# Reading the interface of a minibinder for an arrestin domain protein

The starting design is a 72-residue minibinder modelled with its first strand paired along a strand of the target and two helices lying against neighbouring side chains. The target is arrestin domain-containing protein 17-like from Obtectomera, possibly just one domain of it.

Target: MGIKEANIYLDNQWNTYYAGQTINGRIEYVFDSPKKVRGIHVKFKGEAHTEWCESRNQETSDGKTESTDTMHTGHEEYFQVSYYLLGSNSGNEIEIPAGKQVYNFTCALPPVLPSSFEGQYGYVRYTIKVTLDRPWKFDQETKMAFTVINAFDLNLNPSYKVSKDLEEHNSFFFCYSIY

Starting binder: DKKLVEINMRAKDKEKARKALEEALEEVRKQFGGITDVSIEEDENGNLVLRLYSPEAEEVAREYARLLAAAQ

This is the structural model for those sequences.
């Protein structure tokens, strides 16, 4: 059978941290039978994505104007911490007993990180991914997002703008600033 | 000791967005004292702009953002 439950829990009920704080949390599994695995790996990641459009107008030989649009994207992973909760990079198989299994983790966030935001043409997101490496099946992954606030953004920075990524369907976008 | 918190919000349904801002404000006032000079106005681009002053501006802004995200 398989994994009956896989859930991440953090020491902050709002899943929200300042840059420079330490995250403590755990992953809880419930296995229906003993499982052979190569390991359990946690990854903390912060990434940025940006999109923009370039429009070019060109005159055709018959005097008409033709417009072409090109979508550009950028992506940067500016923060990553990862390590094994169980096992190692050796790949040796380990048997996990059936029932509830809990693995704790921690991550000290860098003191300088951009604040989380969601915009029409970009975002800054932070995630925790726990991977259960299985020798005879696809890896099982459990993901959770968390929010990072940079004190410099709140006290000294210009406002972030949050663009709608679902603007036509009851979504709204926001940013905030503190002066 | 009070700092300005400014929230800029863009939405197609401005009445829904204004309601979300007002409901979040009610919850934030229950949790935090010292909030003054609250306004919600529409800017030149049609965005809603909430402003408030708080001696706990950082915590207020974070809670406000959480409530607005949950209201999506």
């Amino acid at each position: 059978m398989g994994i009956k439950e896989a859930n991440i829990y953090l020491d902050n009920q709002w899943n929200t941290y300042y840059a420079g704080q330490t995250i403590n949390g755990r992953i809880e599994y419930v296995f229906d039978s003993p499982k052979k695995v190569r390991g359990i790996h946690v990854k903390f990641k912060g990434e940025a994505h940006t999109e923009w459009c370039e429009s070019r107008n060109q005159e055709t030989s018959d005097g008409k104007t033709e417009s072409t649009d090109t979508m550009h994207t950028g992506h940067e992973e500016y923060f990553q911490v990862s390590y094994y909760l169980l096992g190692s990079n050796s790949g040796n198989e380990i048997e996990i007993p059936a029932g509830k299994q809990v693995y704790n983790f921690t991550c000290a966030l860098p003191p300088v990180l951009p604040s989380s935001f969601e915009g029409q043409y970009g975002y800054v997101r932070y995630t925790i991914k726990v991977t259960l490496d299985r020798p005879w099946k696809f890896d099982q992954e459990t993901k959770m997002a968390f929010t990072v606030i940079n004190a410099f953004d709140l006290n000294l920075n210009p406002s972030y703008k949050v663009s709608k990524d679902l603007e036509e369907h009851n979504s709204f976008f926001f940013c905030y600033s503190i002066y | 000791d009070k700092k300005l918190v400014e929230i800029n919000m863009r939405a197609k349904d401005k009445e829904k967005a204004r309601k979300a801002l007002e409901e979040a404000l009610e919850e934030v006032r229950k949790q935090f004292g010292g909030i003054t000079d609250v306004s919600i106005e529409e800017d030149e681009n049609g965005n809603l702009v909430l402003r408030l002053y708080s001696p706990e501006a950082e915590e207020v802004a974070r809670e406000y953002a959480r409530l607005l995200a949950a209201a999506q």

Binder residues 4, 6, 8 and 10 form backbone hydrogen bonds with target Y179, S177, C175 and F173. The binder's second helix covers target F172, F174, Y176 and I178.

All structures and binding changes here are computed, and none has been confirmed by measurement. Every swap is made in the binder, and each variant is compared with the incumbent, the best design so far.

## The paired strand and the second helix

Binder E6 pairs with the backbone of target S177 and rests on Y179, while A57 grazes target I178. If the binder carried E6->I and A57->G, would binding get stronger?

Prediction: No, it would weaken, and no reliable pose emerges. Glycine may loosen the second helix, but neither swap is tested alone.

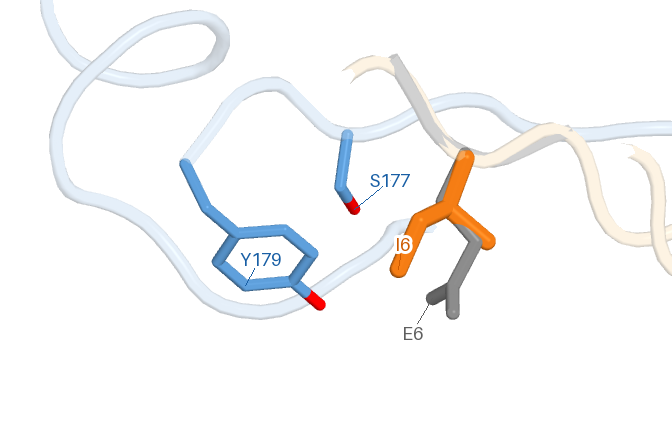
E6->I beside target S177 and Y179, with the old side chain gray, the new one orange and target residues blue. The close-ups each come from a single predicted structure, whose polar contacts are dashed; only those that persist from model to model count as bonds in the text.

Binder R66 has no lasting target contact, while Q72 lies against target F172 and hydrogen-bonds to its backbone. Does the variant with R66->W and Q72->F outperform the incumbent?

Prediction: No, it underperforms, with no dependable placement. Phenylalanine cannot make glutamine's side-chain hydrogen bonds, though the tryptophan could also be responsible.

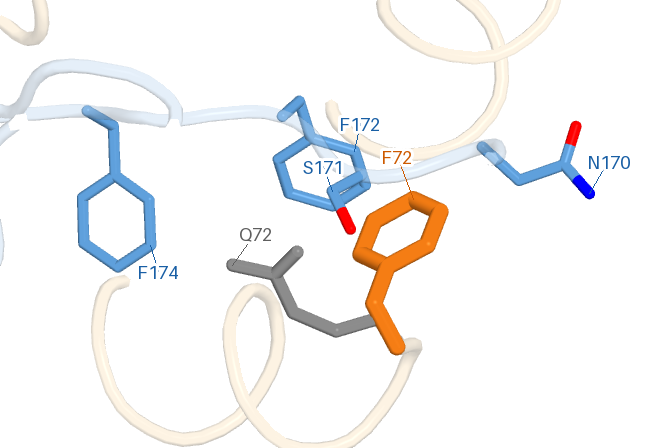
Q72->F near target S171, F172 and F174.

Binder K12, in a loop, has no settled partner, and A69, in the second helix, brushes target F174. Do K12->P and A69->Q leave the target bound more firmly?

Prediction: Yes, more firmly, and both swaps are kept. P12 meets target E167, while Q69 hydrogen-bonds to the backbone of target G20 and touches A108 and F174. The pose shifts, bringing binder K3, I7 and N8 against target Y179, Y176 and Y83, respectively. The wider footprint probably helps, though the credit cannot be divided.

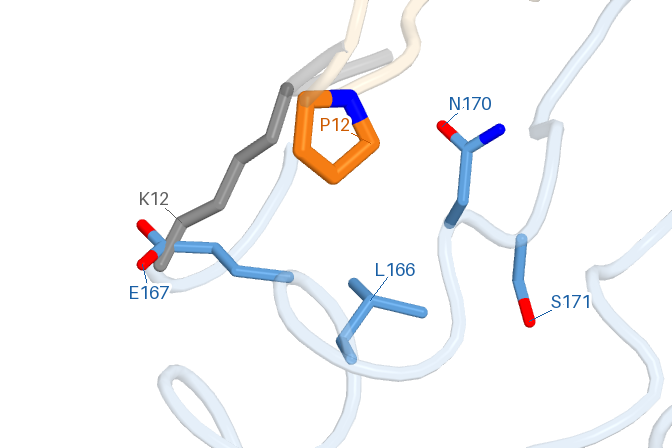
K12->P near target L166, E167 and N170.

Binder E58, in the second helix, rests on target I178. Would E58->I strengthen binding?

Prediction: No, it would weaken it. I58 still touches I178, but the pose moves, and binder I7, N8 and P12 lose target Y176, Y83 and E167. Pairing two hydrophobic side chains apparently fails to repay those losses.

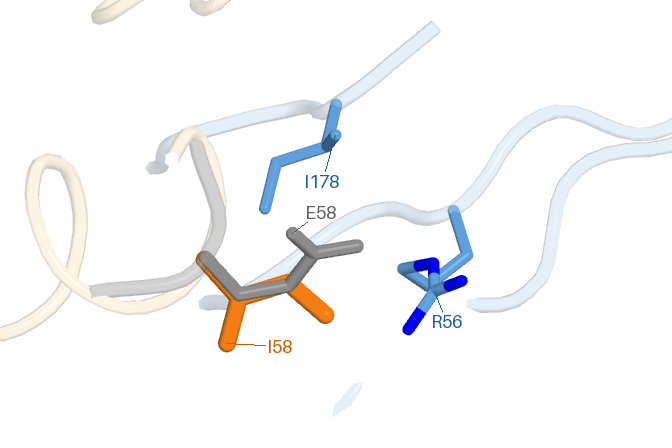
E58->I beside target R56 and I178.

## Strand position 10 and the adjoining loop

Binder R10 pairs through its backbone with target F173. Is the R10->E variant a better binder than the incumbent?

Prediction: No, it is worse, and its pose is uncertain. Glutamate keeps the same backbone groups, so its negative side chain may suit this spot poorly.

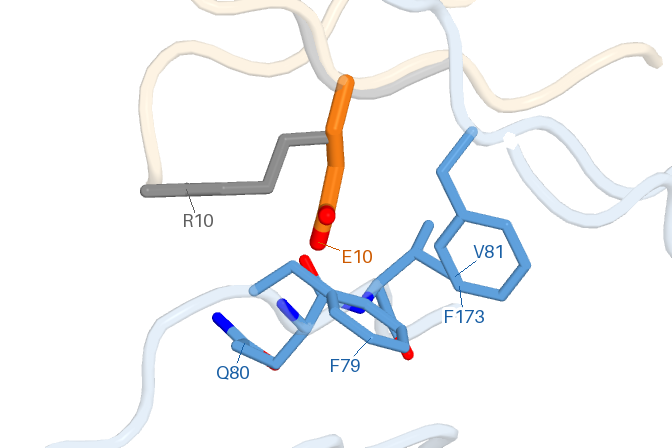
R10->E near target F79, Q80, V81 and F173.

Binder P12 sits against target E167. Is the target held more firmly after P12->Y?

Prediction: No, less firmly. Y12 still touches E167, but binder I7 loses target Y176 and binder Q72 loses target S171. The bulky ring may disturb the fit nearby.

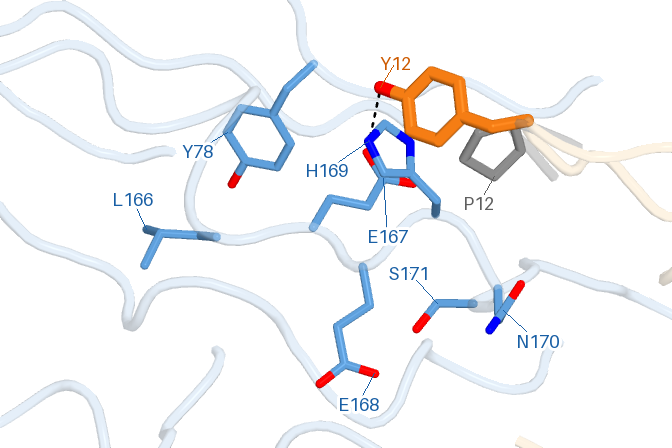
P12->Y among target Y78, L166 and E167.

With binder P12 still against target E167, would P12->R make binding stronger?

Prediction: Yes, it would, and the swap carries forward. R12 lies on target L166, although binder E6 loses a hydrogen bond to target Y179. A positive side chain plausibly suits the neighbouring acidic E167 and E168, but no salt bridge appears in this model.

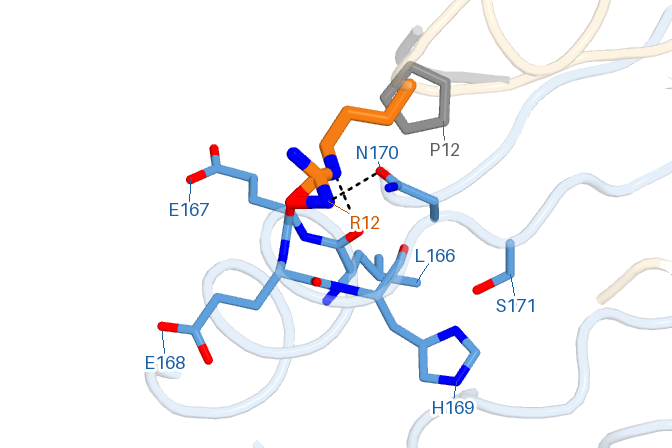
P12->R near target L166, E167 and E168.

On the first strand, binder I7 touches target F174, while R10 now leans on target Q80 as well as pairing with F173. Does combining I7->F and R10->A outperform the incumbent?

Prediction: Yes, by a wide margin, and both swaps stay. F7 spans target F174 and Y176. A10 keeps the backbone pairing but leaves Q80, whose backbone gains a hydrogen bond with binder N47. Fuller hydrophobic packing and room freed by alanine could both contribute, as neither swap is isolated.

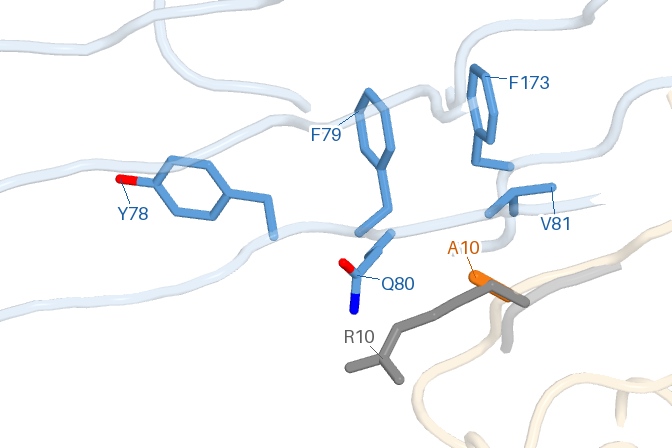
R10->A beside target Q80, V81 and F173.

## The aromatic face and its edges

In this incumbent, binder R12 forms a salt bridge with target E167, and Q69 hydrogen-bonds to the backbone of target G20. Do R12->P and Q69->M tighten the hold?

Prediction: No, they loosen it greatly. P12 only skims target N170 and S171, M69 touches target G20 and F174 without a hydrogen bond, and binder N47 loses its bond to target Q80. The missing polar links probably matter, in unknown proportions.

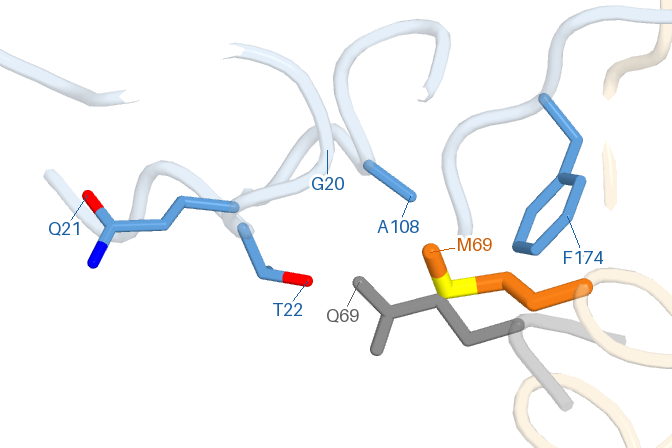
Q69->M near target G20, A108 and F174.

Binder A61, in the second helix, nestles against target Y176 and I178. Would A61->V give stronger binding?

Prediction: No, binding would stay about the same, so A61 remains. V61 keeps both partners. Binder A17 and A57 gain target F172 and I178, while binder K3 and A65 lose target Y179 and F174, changes that seem to cancel.

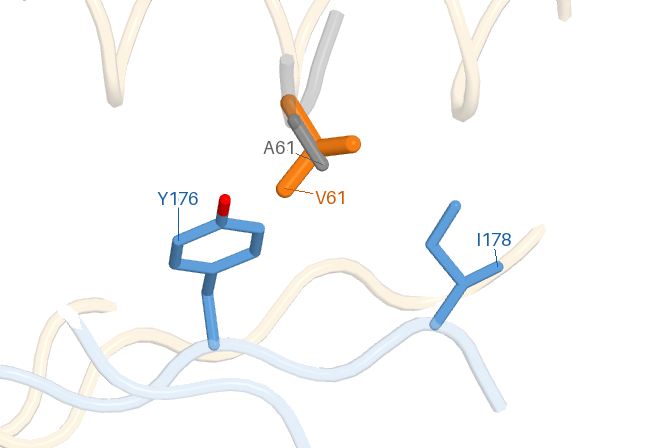
A61->V against target Y176 and I178.

Binder F7 lies across target F174 and Y176. Does the F7->W variant outperform the incumbent?

Prediction: No, it falls far short. W7 retains Y176 but loses F174, and a new contact between binder V5 and target I178 does not compensate. The double ring is probably too large to settle against both aromatics.

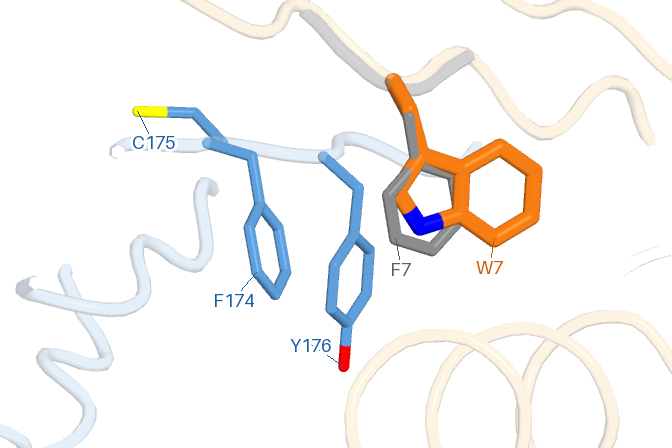
F7->W beside target F174 and Y176.

Starting again from binder F7 on target F174 and Y176, does F7->L leave the target bound more firmly?

Prediction: No, about as firmly, and F7 stays. L7 reaches both rings, and binder A17 picks up target F172. This suggests that hydrophobic fit matters more here than aromaticity.

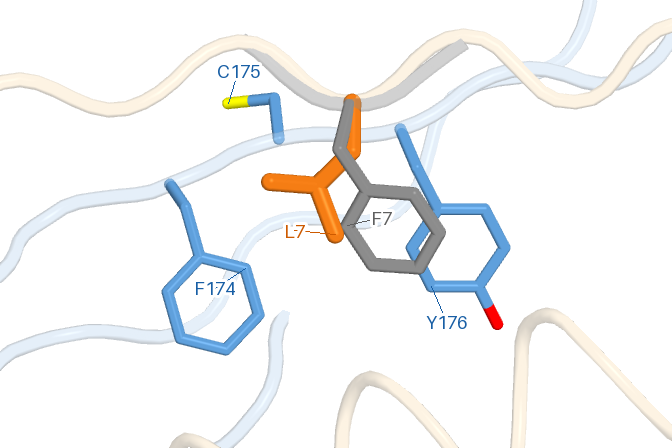
F7->L beside target F174 and Y176.

Binder D43, on the second strand, makes only glancing contact with target S82. If the binder carried D43->S, would binding improve?

Prediction: No, it would weaken. S43 has no persistent target contact, but so small a loss does not readily explain the result.

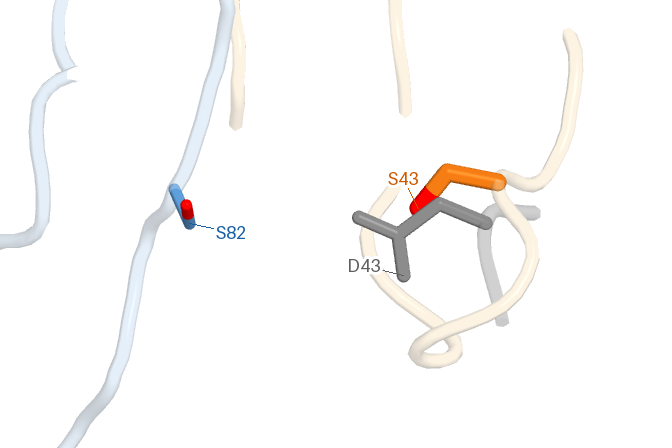
D43->S near target S82.

Binder Q69 hydrogen-bonds to the backbone of target G20. Is the Q69->E variant superior to the incumbent?

Prediction: No, it is much worse. E69 touches target F174 and binder A17 gains target F172, but the G20 bond disappears. Glutamine's amide can donate a hydrogen bond to a backbone carbonyl, which charged glutamate, like methionine, cannot. That likely accounts for the drop.

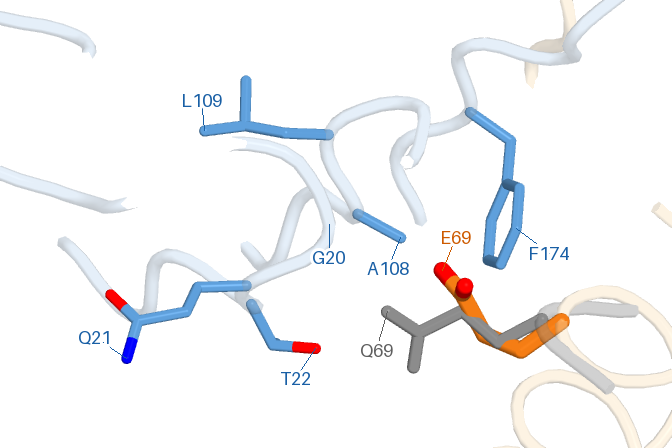
Q69->E near target G20, A108 and F174.

## Along the target's strand and loop

Binder E6 pairs with the backbone of target S177, and R12 has its salt bridge to target E167. Is the target bound more firmly with E6->D and R12->Y?

Prediction: No, far less firmly. D6 preserves the pairing, and Y12 touches target L166 and E167 but has no salt bridge. The lost charge may matter, as may aspartate's poor suitability for strands.

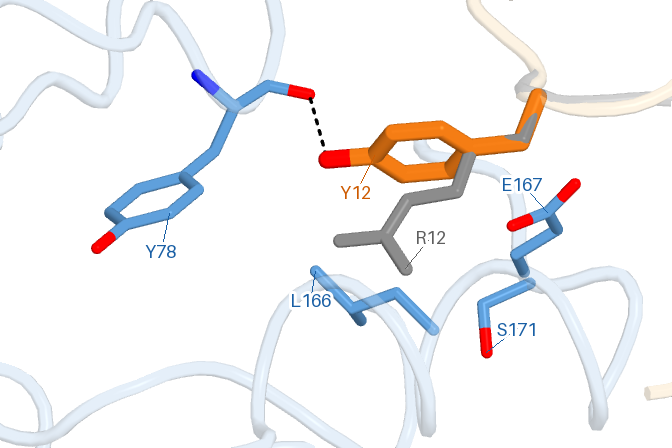
R12->Y among target Y78, L166 and E167.

Binder L68, in the second helix, presses against target F174. Would L68->K make binding stronger?

Prediction: No, it would become much weaker, with no trustworthy pose. Placing a charge in this hydrophobic patch is probably costly.

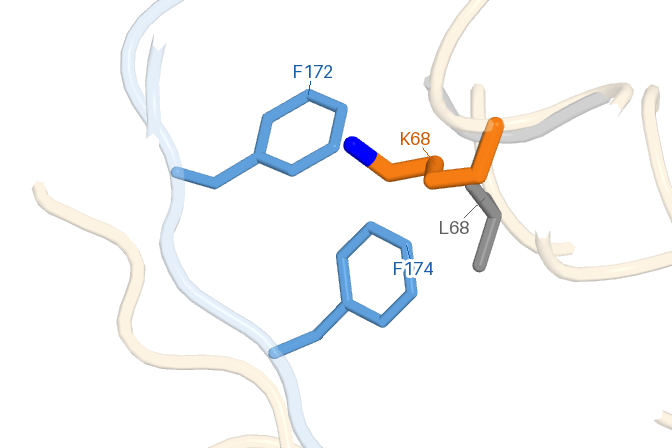
L68->K near target F172 and F174.

Binder A10 pairs with the backbone of target F173, and L68 rests on target F174. Does the variant with A10->L and L68->Q beat the incumbent?

Prediction: No, it does far worse and cannot be placed with confidence. A polar residue at 68 would fit the lysine result, but leucine might also crowd position 10.

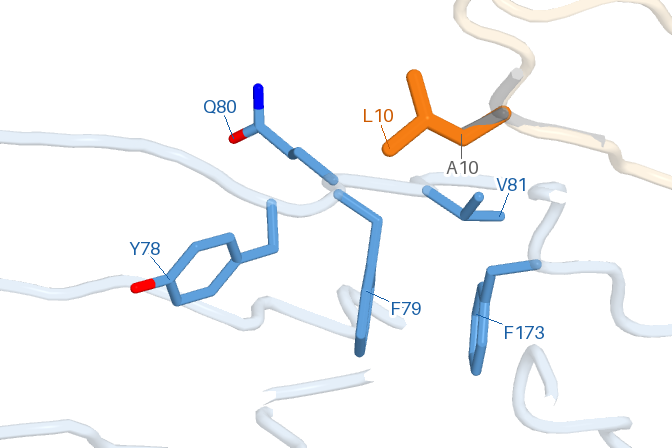
A10->L near target Q80, V81 and F173.

## What the target asks of a binder

The best design carries I7->F, R10->A, K12->R and A69->Q. It has a confidently modelled interface and is predicted to bind far better than the starting design.

Final binder: DKKLVEFNMAARDKEKARKALEEALEEVRKQFGGITDVSIEEDENGNLVLRLYSPEAEEVAREYARLLQAAQ

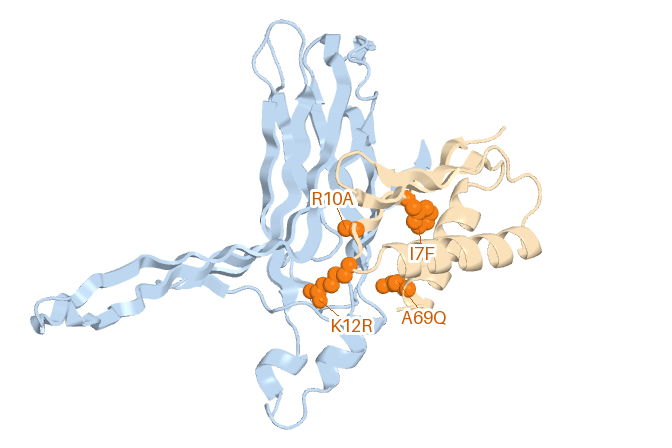
The final complex, with the target pale blue, the binder pale orange and side chains that differ from the start as orange spheres.

The predictions favor backbone pairing through binder positions 4, 6, 8 and 10, together with hydrophobic cover for target F172, F174, Y176 and I178. Phenylalanine or leucine suits binder position 7, leucine suits 68, and alanine or valine suits 61. Binder M9, A11, A20 and A65 complete this cover, though they are never varied.

At the edges, the predictions favor specific polar partners: binder R12 near target E167, Q69 at the backbone of target G20, and Q72 at the backbone of target F172. Alanine at 10 accompanies the bond between binder N47 and target Q80, although its own contribution is unresolved. Binder E58 and D43 fare better than the replacements tried.

The predictions argue against tryptophan at binder position 7, glutamate at 10 or 69, tyrosine at 12 and lysine at 68.